Researcher: The binder covers a patch of strands and neighbouring loops on GldH, a gliding motility-associated lipoprotein from Reichenbachiellaceae.

The target sequence is MRYLSTFILCIVLISCDSSRVYEDFNDMEEAFWHLDSIQTFTFQIEDPSQRYHLMANFRNASSYPFYNLYFQYTVKDSLDNILDQKLKQVNLFDPKTGEPYGSGLGDLFDHSFVLEEDYQFPAEGTYSLSFEQYMRRDTLPFILSVGARVEFAKQ

The starting 64-residue minibinder is DEEVEELLKQINPKSGAFLFRSKDGKLVAYTRDENRKPKYYVLENGEAKEVTKEEADKMDLTPL

Co-folded model of the target and the binder:
Amino acid sequence: MRYLSTFILCIVLISCDSSRVYEDFNDMEEAFWHLDSIQTFTFQIEDPSQRYHLMANFRNASSYPFYNLYFQYTVKDSLDNILDQKLKQVNLFDPKTGEPYGSGLGDLFDHSFVLEEDYQFPAEGTYSLSFEQYMRRDTLPFILSVGARVEFAKQ
Amino acid sequence: DEEVEELLKQINPKSGAFLFRSKDGKLVAYTRDENRKPKYYVLENGEAKEVTKEEADKMDLTPL
């Protein structure tokens, strides 16, 4: 006699991002990014012997009036010492065709940019990655979110 | 580029600068000061000269 009454459908959605150490986003009020608005993301590094990728993530609307985005990123330790600070230019649209880059649904586009590859932290502890927009405009419109991602580098 | 190195040497920007070329071919740097205020510099005759945002906007700047 066999019982089929214990049919366990274990659909385990192993949707794991095994490389992710940290990922978060700040939603921008009214989709404006003011030049005084520094977006700061705080995260933990447990193993300083490993290497990491540091990334910036942006969501823009199709009405964003530029093809590019200038920003500064800053890496600090828990004592507020600057470990790295660099200016970065990225393209959100193709400058020749106007075609949007990134992954889109409707009129929103998501972008992910590598800032540092194989980055090494000096110790276990708390760190921050922050972003400051450097467009030649006090109020940058149609930026819906600014985010940071930290992930393990490949072996 | 010697021109870029000379401008950056003179202005010594804390976090660097974005570089542009004006309509008439001058090298222009955009940065921010220690109070995060926007600053514009033009290299003229080998010397960095600060200009206002209004002056820079009239130069029809193109990214390098």

What holds them together?

Modeller: All structures and binding outcomes here come from computation, not experiment. Binder F18 lies against target Y70, L87, K88 and Y134, with binder F20 and Y30 making further ring contacts. Binder R32 and R36 form salt bridges with target E132, and binder D57 with target R136.

Researcher: Take S to I at position 15 with F to Y at position 20. Worth it?

Modeller: Probably, yes. A gain in binding is predicted. In a binder loop, I15 trades serine's hydrogen bond to target Q72 for contact with L87 and Y134. On the first strand, Y20 still meets target Y70 and adds a hydrogen bond to R136. Either edit could be responsible, and this mutant becomes the parent sequence.

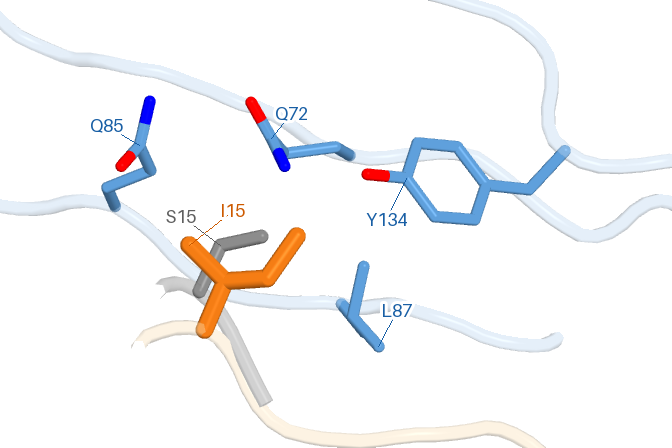
S to I at position 15 near target Q72, Q85, L87 and Y134, with the old side chain gray, the new orange and target residues blue. These views use one predicted model apiece and draw its polar contacts as dashes; the discussion ignores those that don't recur across predictions.

Researcher: Is the mutant with F to Y at position 18 a stronger binder than the parent sequence?

Modeller: No, it is predicted to be far weaker, with no reliable placement on the target. The pocket around target Y70, L87 and Y134 may have no room or partner for an added hydroxyl.

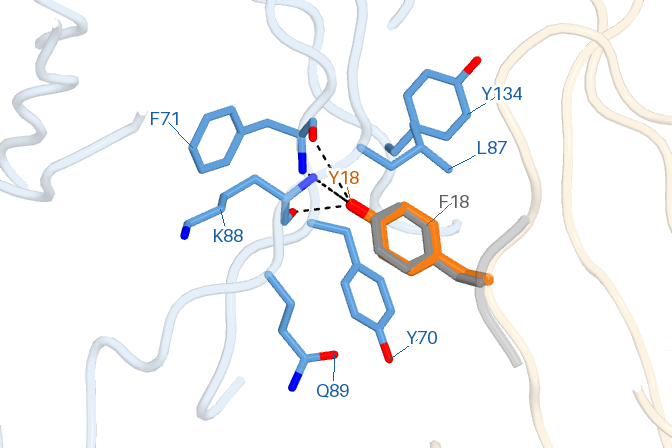
F to Y at position 18, near target Y70, L87, K88 and Y134.

Researcher: Is P to K at position 63 an upgrade or a downgrade?

Modeller: A predicted downgrade. This loop proline only grazes target Y67, N68 and Y70, whereas lysine rests against Y70. The contacts don't explain the loss.

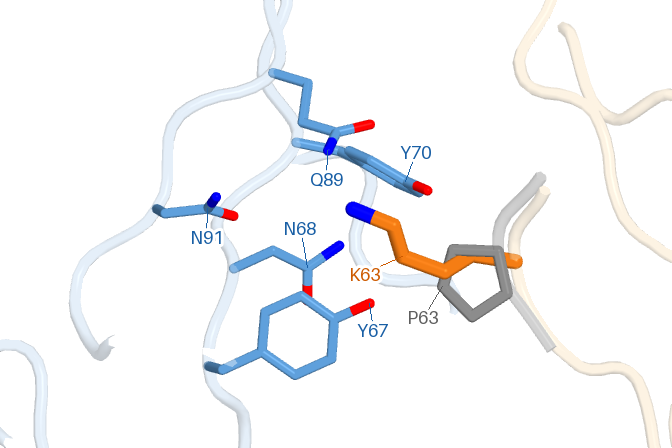
P to K at position 63, near target Y67, N68 and Y70.

Researcher: Would R to K at position 36 outcompete the parent sequence?

Modeller: No, it would be expected to lose. On the binder's third strand, arginine bridges target D36 and E132, touches I38 and hydrogen-bonds to the L35 backbone. Lysine keeps only the E132 bridge, suggesting that arginine's broader head matters beyond its charge.

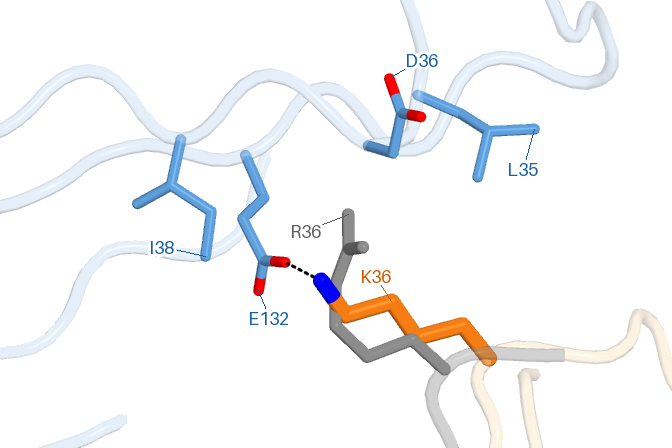
R to K at position 36, near target L35, D36, I38 and E132.

Researcher: Does G to F at position 16 with Y to D at position 30 make a stronger or weaker candidate?

Modeller: Much weaker in the predictions, which find no trustworthy pose. The loop glycine skims target L87, where a ring might crowd, while aspartate removes the ring lying against target Y134 and R136. Their effects can't be separated.

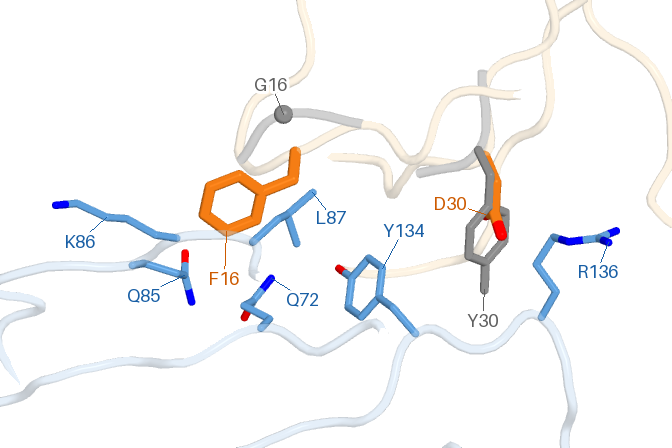
G to F at position 16 and Y to D at position 30, laid onto the parent's pose near target L87, Y134 and R136.

Researcher: How about R to F at position 32 with R to K at position 36? Worth it?

Modeller: Probably not; binding is predicted to fall, and the pose is uncertain. Phenylalanine cannot replace arginine's salt bridge to target E132 or its hydrogen bond to the Q133 backbone. But K36 is already unfavorable alone, so F32's share is unclear.

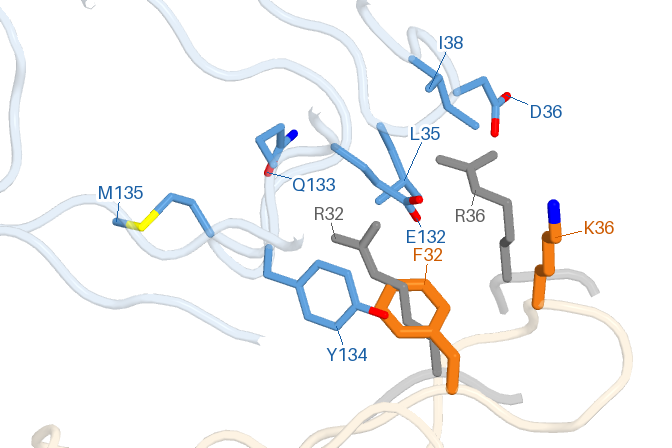
R to F at position 32 and R to K at position 36, laid onto the parent's pose near target D36, E132 and Q133.

Researcher: Does F to W at position 18 with R to F at position 32 give a stronger binder?

Modeller: No, a far weaker one by prediction, without a dependable pose. Tryptophan may overfill the pocket by target Y70 and L87, and F32 removes a charge facing E132. Neither edit is tested alone.

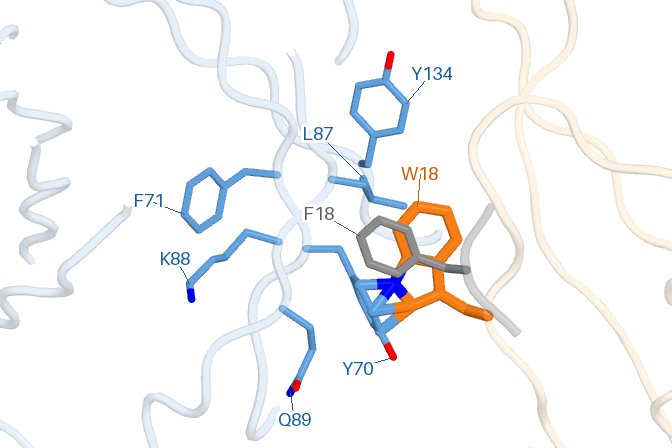
F to W at position 18, near target Y70, L87, K88 and Y134.

Researcher: R to K at position 32: upgrade or downgrade?

Modeller: A predicted upgrade. On the second strand, lysine preserves the links to target E132, Q133 and Y134 and adds a hydrogen bond to the L35 backbone. Binder R36 switches its backbone bond from target L35 to D36. The compact amine may fit better among these carbonyls, and K32 joins the parent sequence.

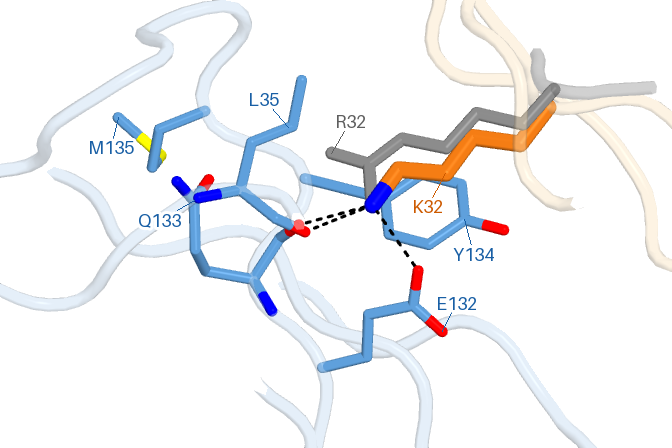
R to K at position 32, near target L35, E132, Q133 and Y134.

Researcher: Would I to S at position 15 with K to R at position 32 outcompete the parent sequence?

Modeller: No, this mutant is expected to lose. Serine regains its hydrogen bond to target Q72 but leaves Q85, L87 and Y134, while arginine gives up the L35 backbone bond. Binder D57 also loses its bridge to target R136. Undoing K32 could suffice, so serine's own cost is unknown.

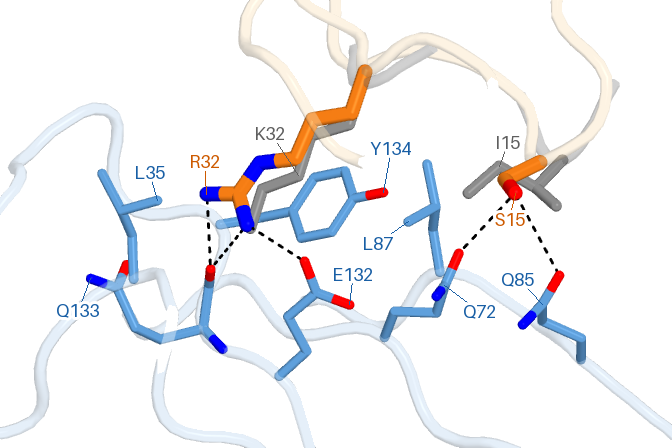
I to S at position 15 and K to R at position 32, near target L35, Q72, L87 and E132.

Researcher: Is I to F at position 15 a stronger or weaker candidate?

Modeller: Far weaker, the predictions suggest. The ring touches target Q72 and Q85 but misses L87 and Y134, and binder D57 loses its salt bridge. Shape seems to count here as well as hydrophobicity.

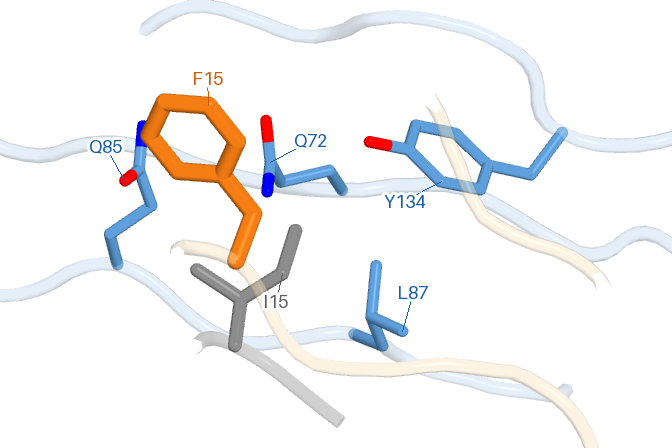
I to F at position 15, near target Q72, Q85, L87 and Y134.

Researcher: Is L to M at position 61 worth it?

Modeller: Probably not; a drop in binding is predicted. The loop leucine leans on target R136, which methionine hardly reaches, and binder D57's bridge to that arginine disappears. Branched leucine may help hold it in place.

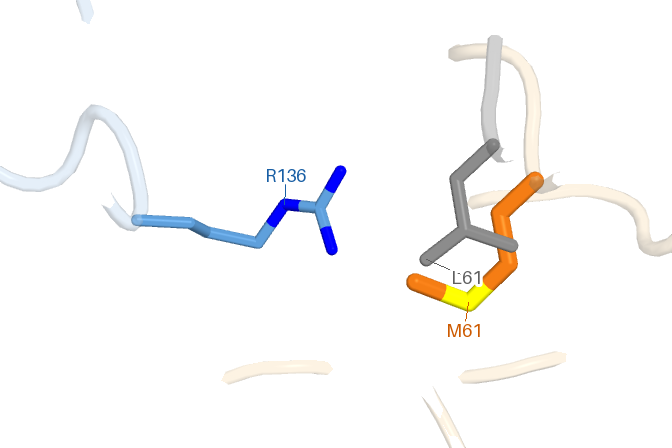
L to M at position 61, beside target R136.

Researcher: Does F to Y at position 18 with Y to E at position 20 bind more strongly?

Modeller: No, predicted binding is much weaker. E20 forms a salt bridge with target R136 but abandons Y70. Y18 meets target Y70, M135 and R136, leaving L87, K88 and Y134. Since Y18 fares badly alone, glutamate can't be judged separately.

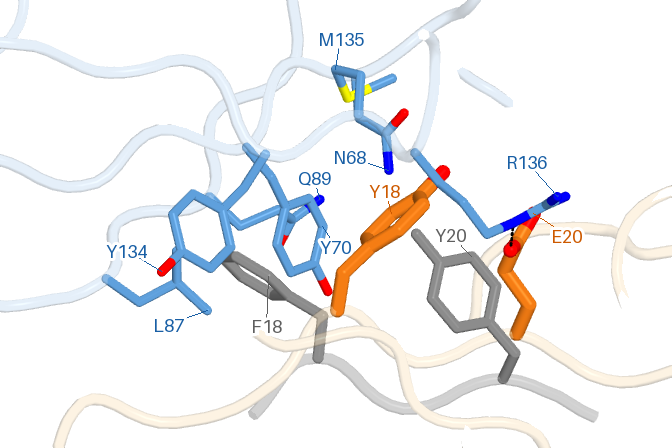
F to Y at position 18 and Y to E at position 20, near target Y70, L87, M135 and R136.

Researcher: Upgrade or downgrade for Y to W at position 30?

Modeller: A large predicted downgrade, with no credible pose. Tyrosine on the second strand nestles against target Y134 and R136, and the wider indole may not fit there.

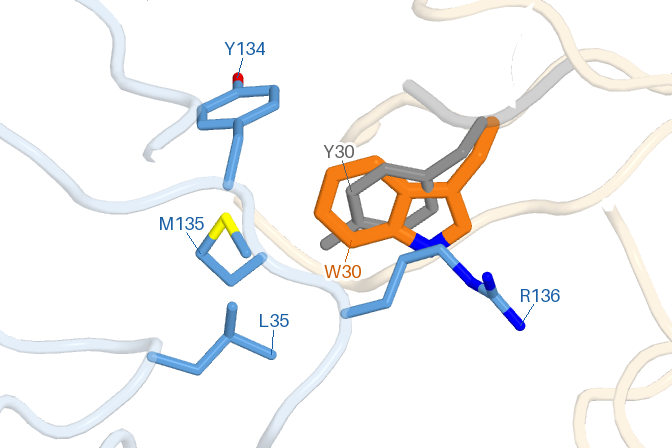
Y to W at position 30, near target Y134 and R136.

Researcher: Would Y to W at position 20 outcompete the parent sequence?

Modeller: No, it is expected to lose heavily, and its placement is unresolved. Tyrosine spans target Y70 and R136, a space that plausibly suits a single ring.

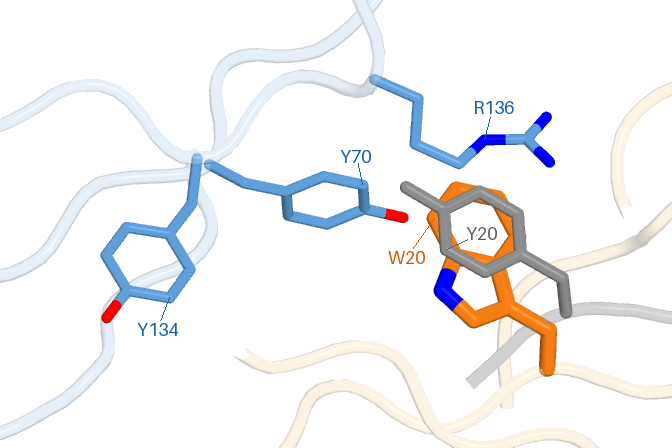
Y to W at position 20, near target Y70, Y134 and R136.

Researcher: Does Y to H at position 40 make a stronger or weaker candidate?

Modeller: Stronger, as modelled. On the third strand, histidine keeps tyrosine's contact with target R136 and adds a hydrogen bond, probably through a ring nitrogen acting as acceptor. H40 is carried into the parent sequence.

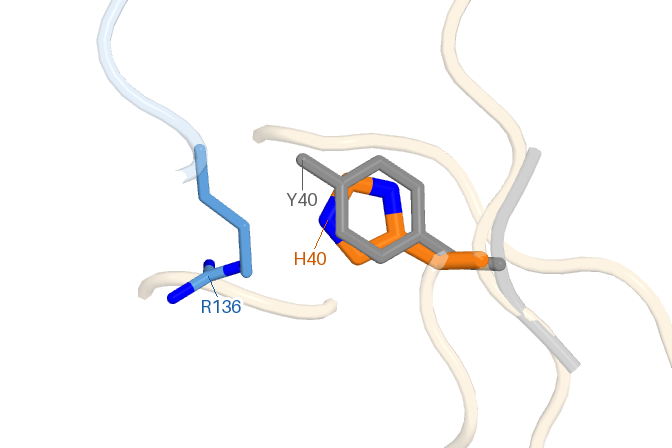
Y to H at position 40, beside target R136.

Researcher: And R to I at position 36, is that worth it?

Modeller: Probably not; binding is predicted to fall sharply. Arginine's bridge to target E132 and contact with I38 vanish, and the binder shifts, leaving isoleucine just brushing target Q85. Binder K32 also loses its bond to the target L35 backbone, so R36 seems to anchor the pose.

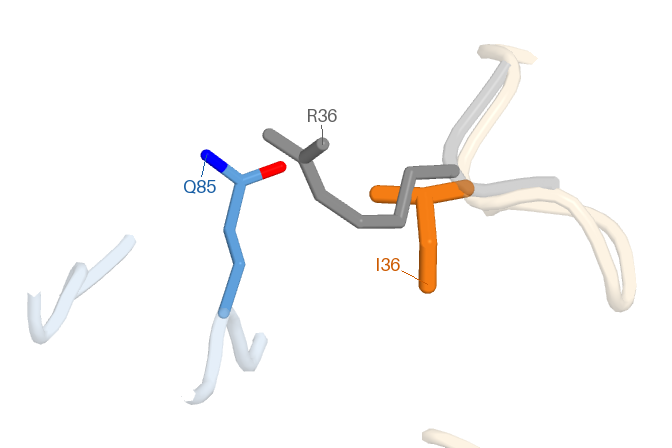
R to I at position 36, with the old binder laid onto the new pose near target Q85.

Researcher: Which design comes out best overall?

Modeller: The one carrying I15, Y20, K32 and H40. It has a confidently modelled interface and far better predicted binding than the start.

Its sequence is DEEVEELLKQINPKIGAFLYRSKDGKLVAYTKDENRKPKHYVLENGEAKEVTKEEADKMDLTPL

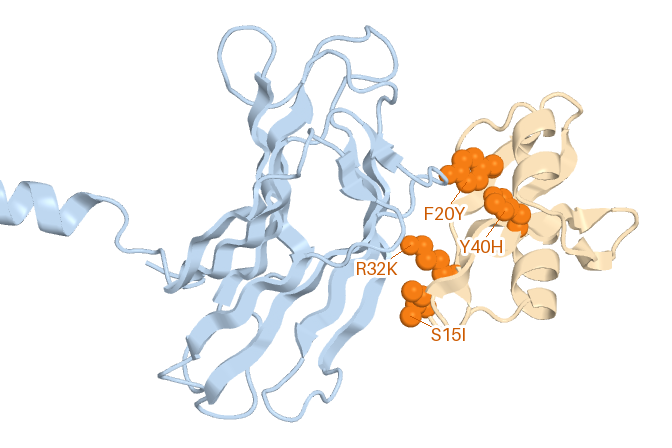
The final complex, with the target pale blue, the binder pale orange and side chains that differ from the start as orange spheres.

Researcher: So what does this target want from a binder?

Modeller: The predictions favor a closely fitted hydrophobic core: binder F18 against target Y70, L87 and Y134, branched I15 beside it, and tyrosines at 20 and 30. At target E132 they favor positive side chains, specifically lysine at binder position 32 and arginine at 36. Around target R136, they favor binder H40 for hydrogen bonding, D57 for charge and L61 for packing. They argue against a hydroxyl at 18, a ring at 15, tryptophan at 20 or 30, lysine in place of P63, and removing the charge at 36.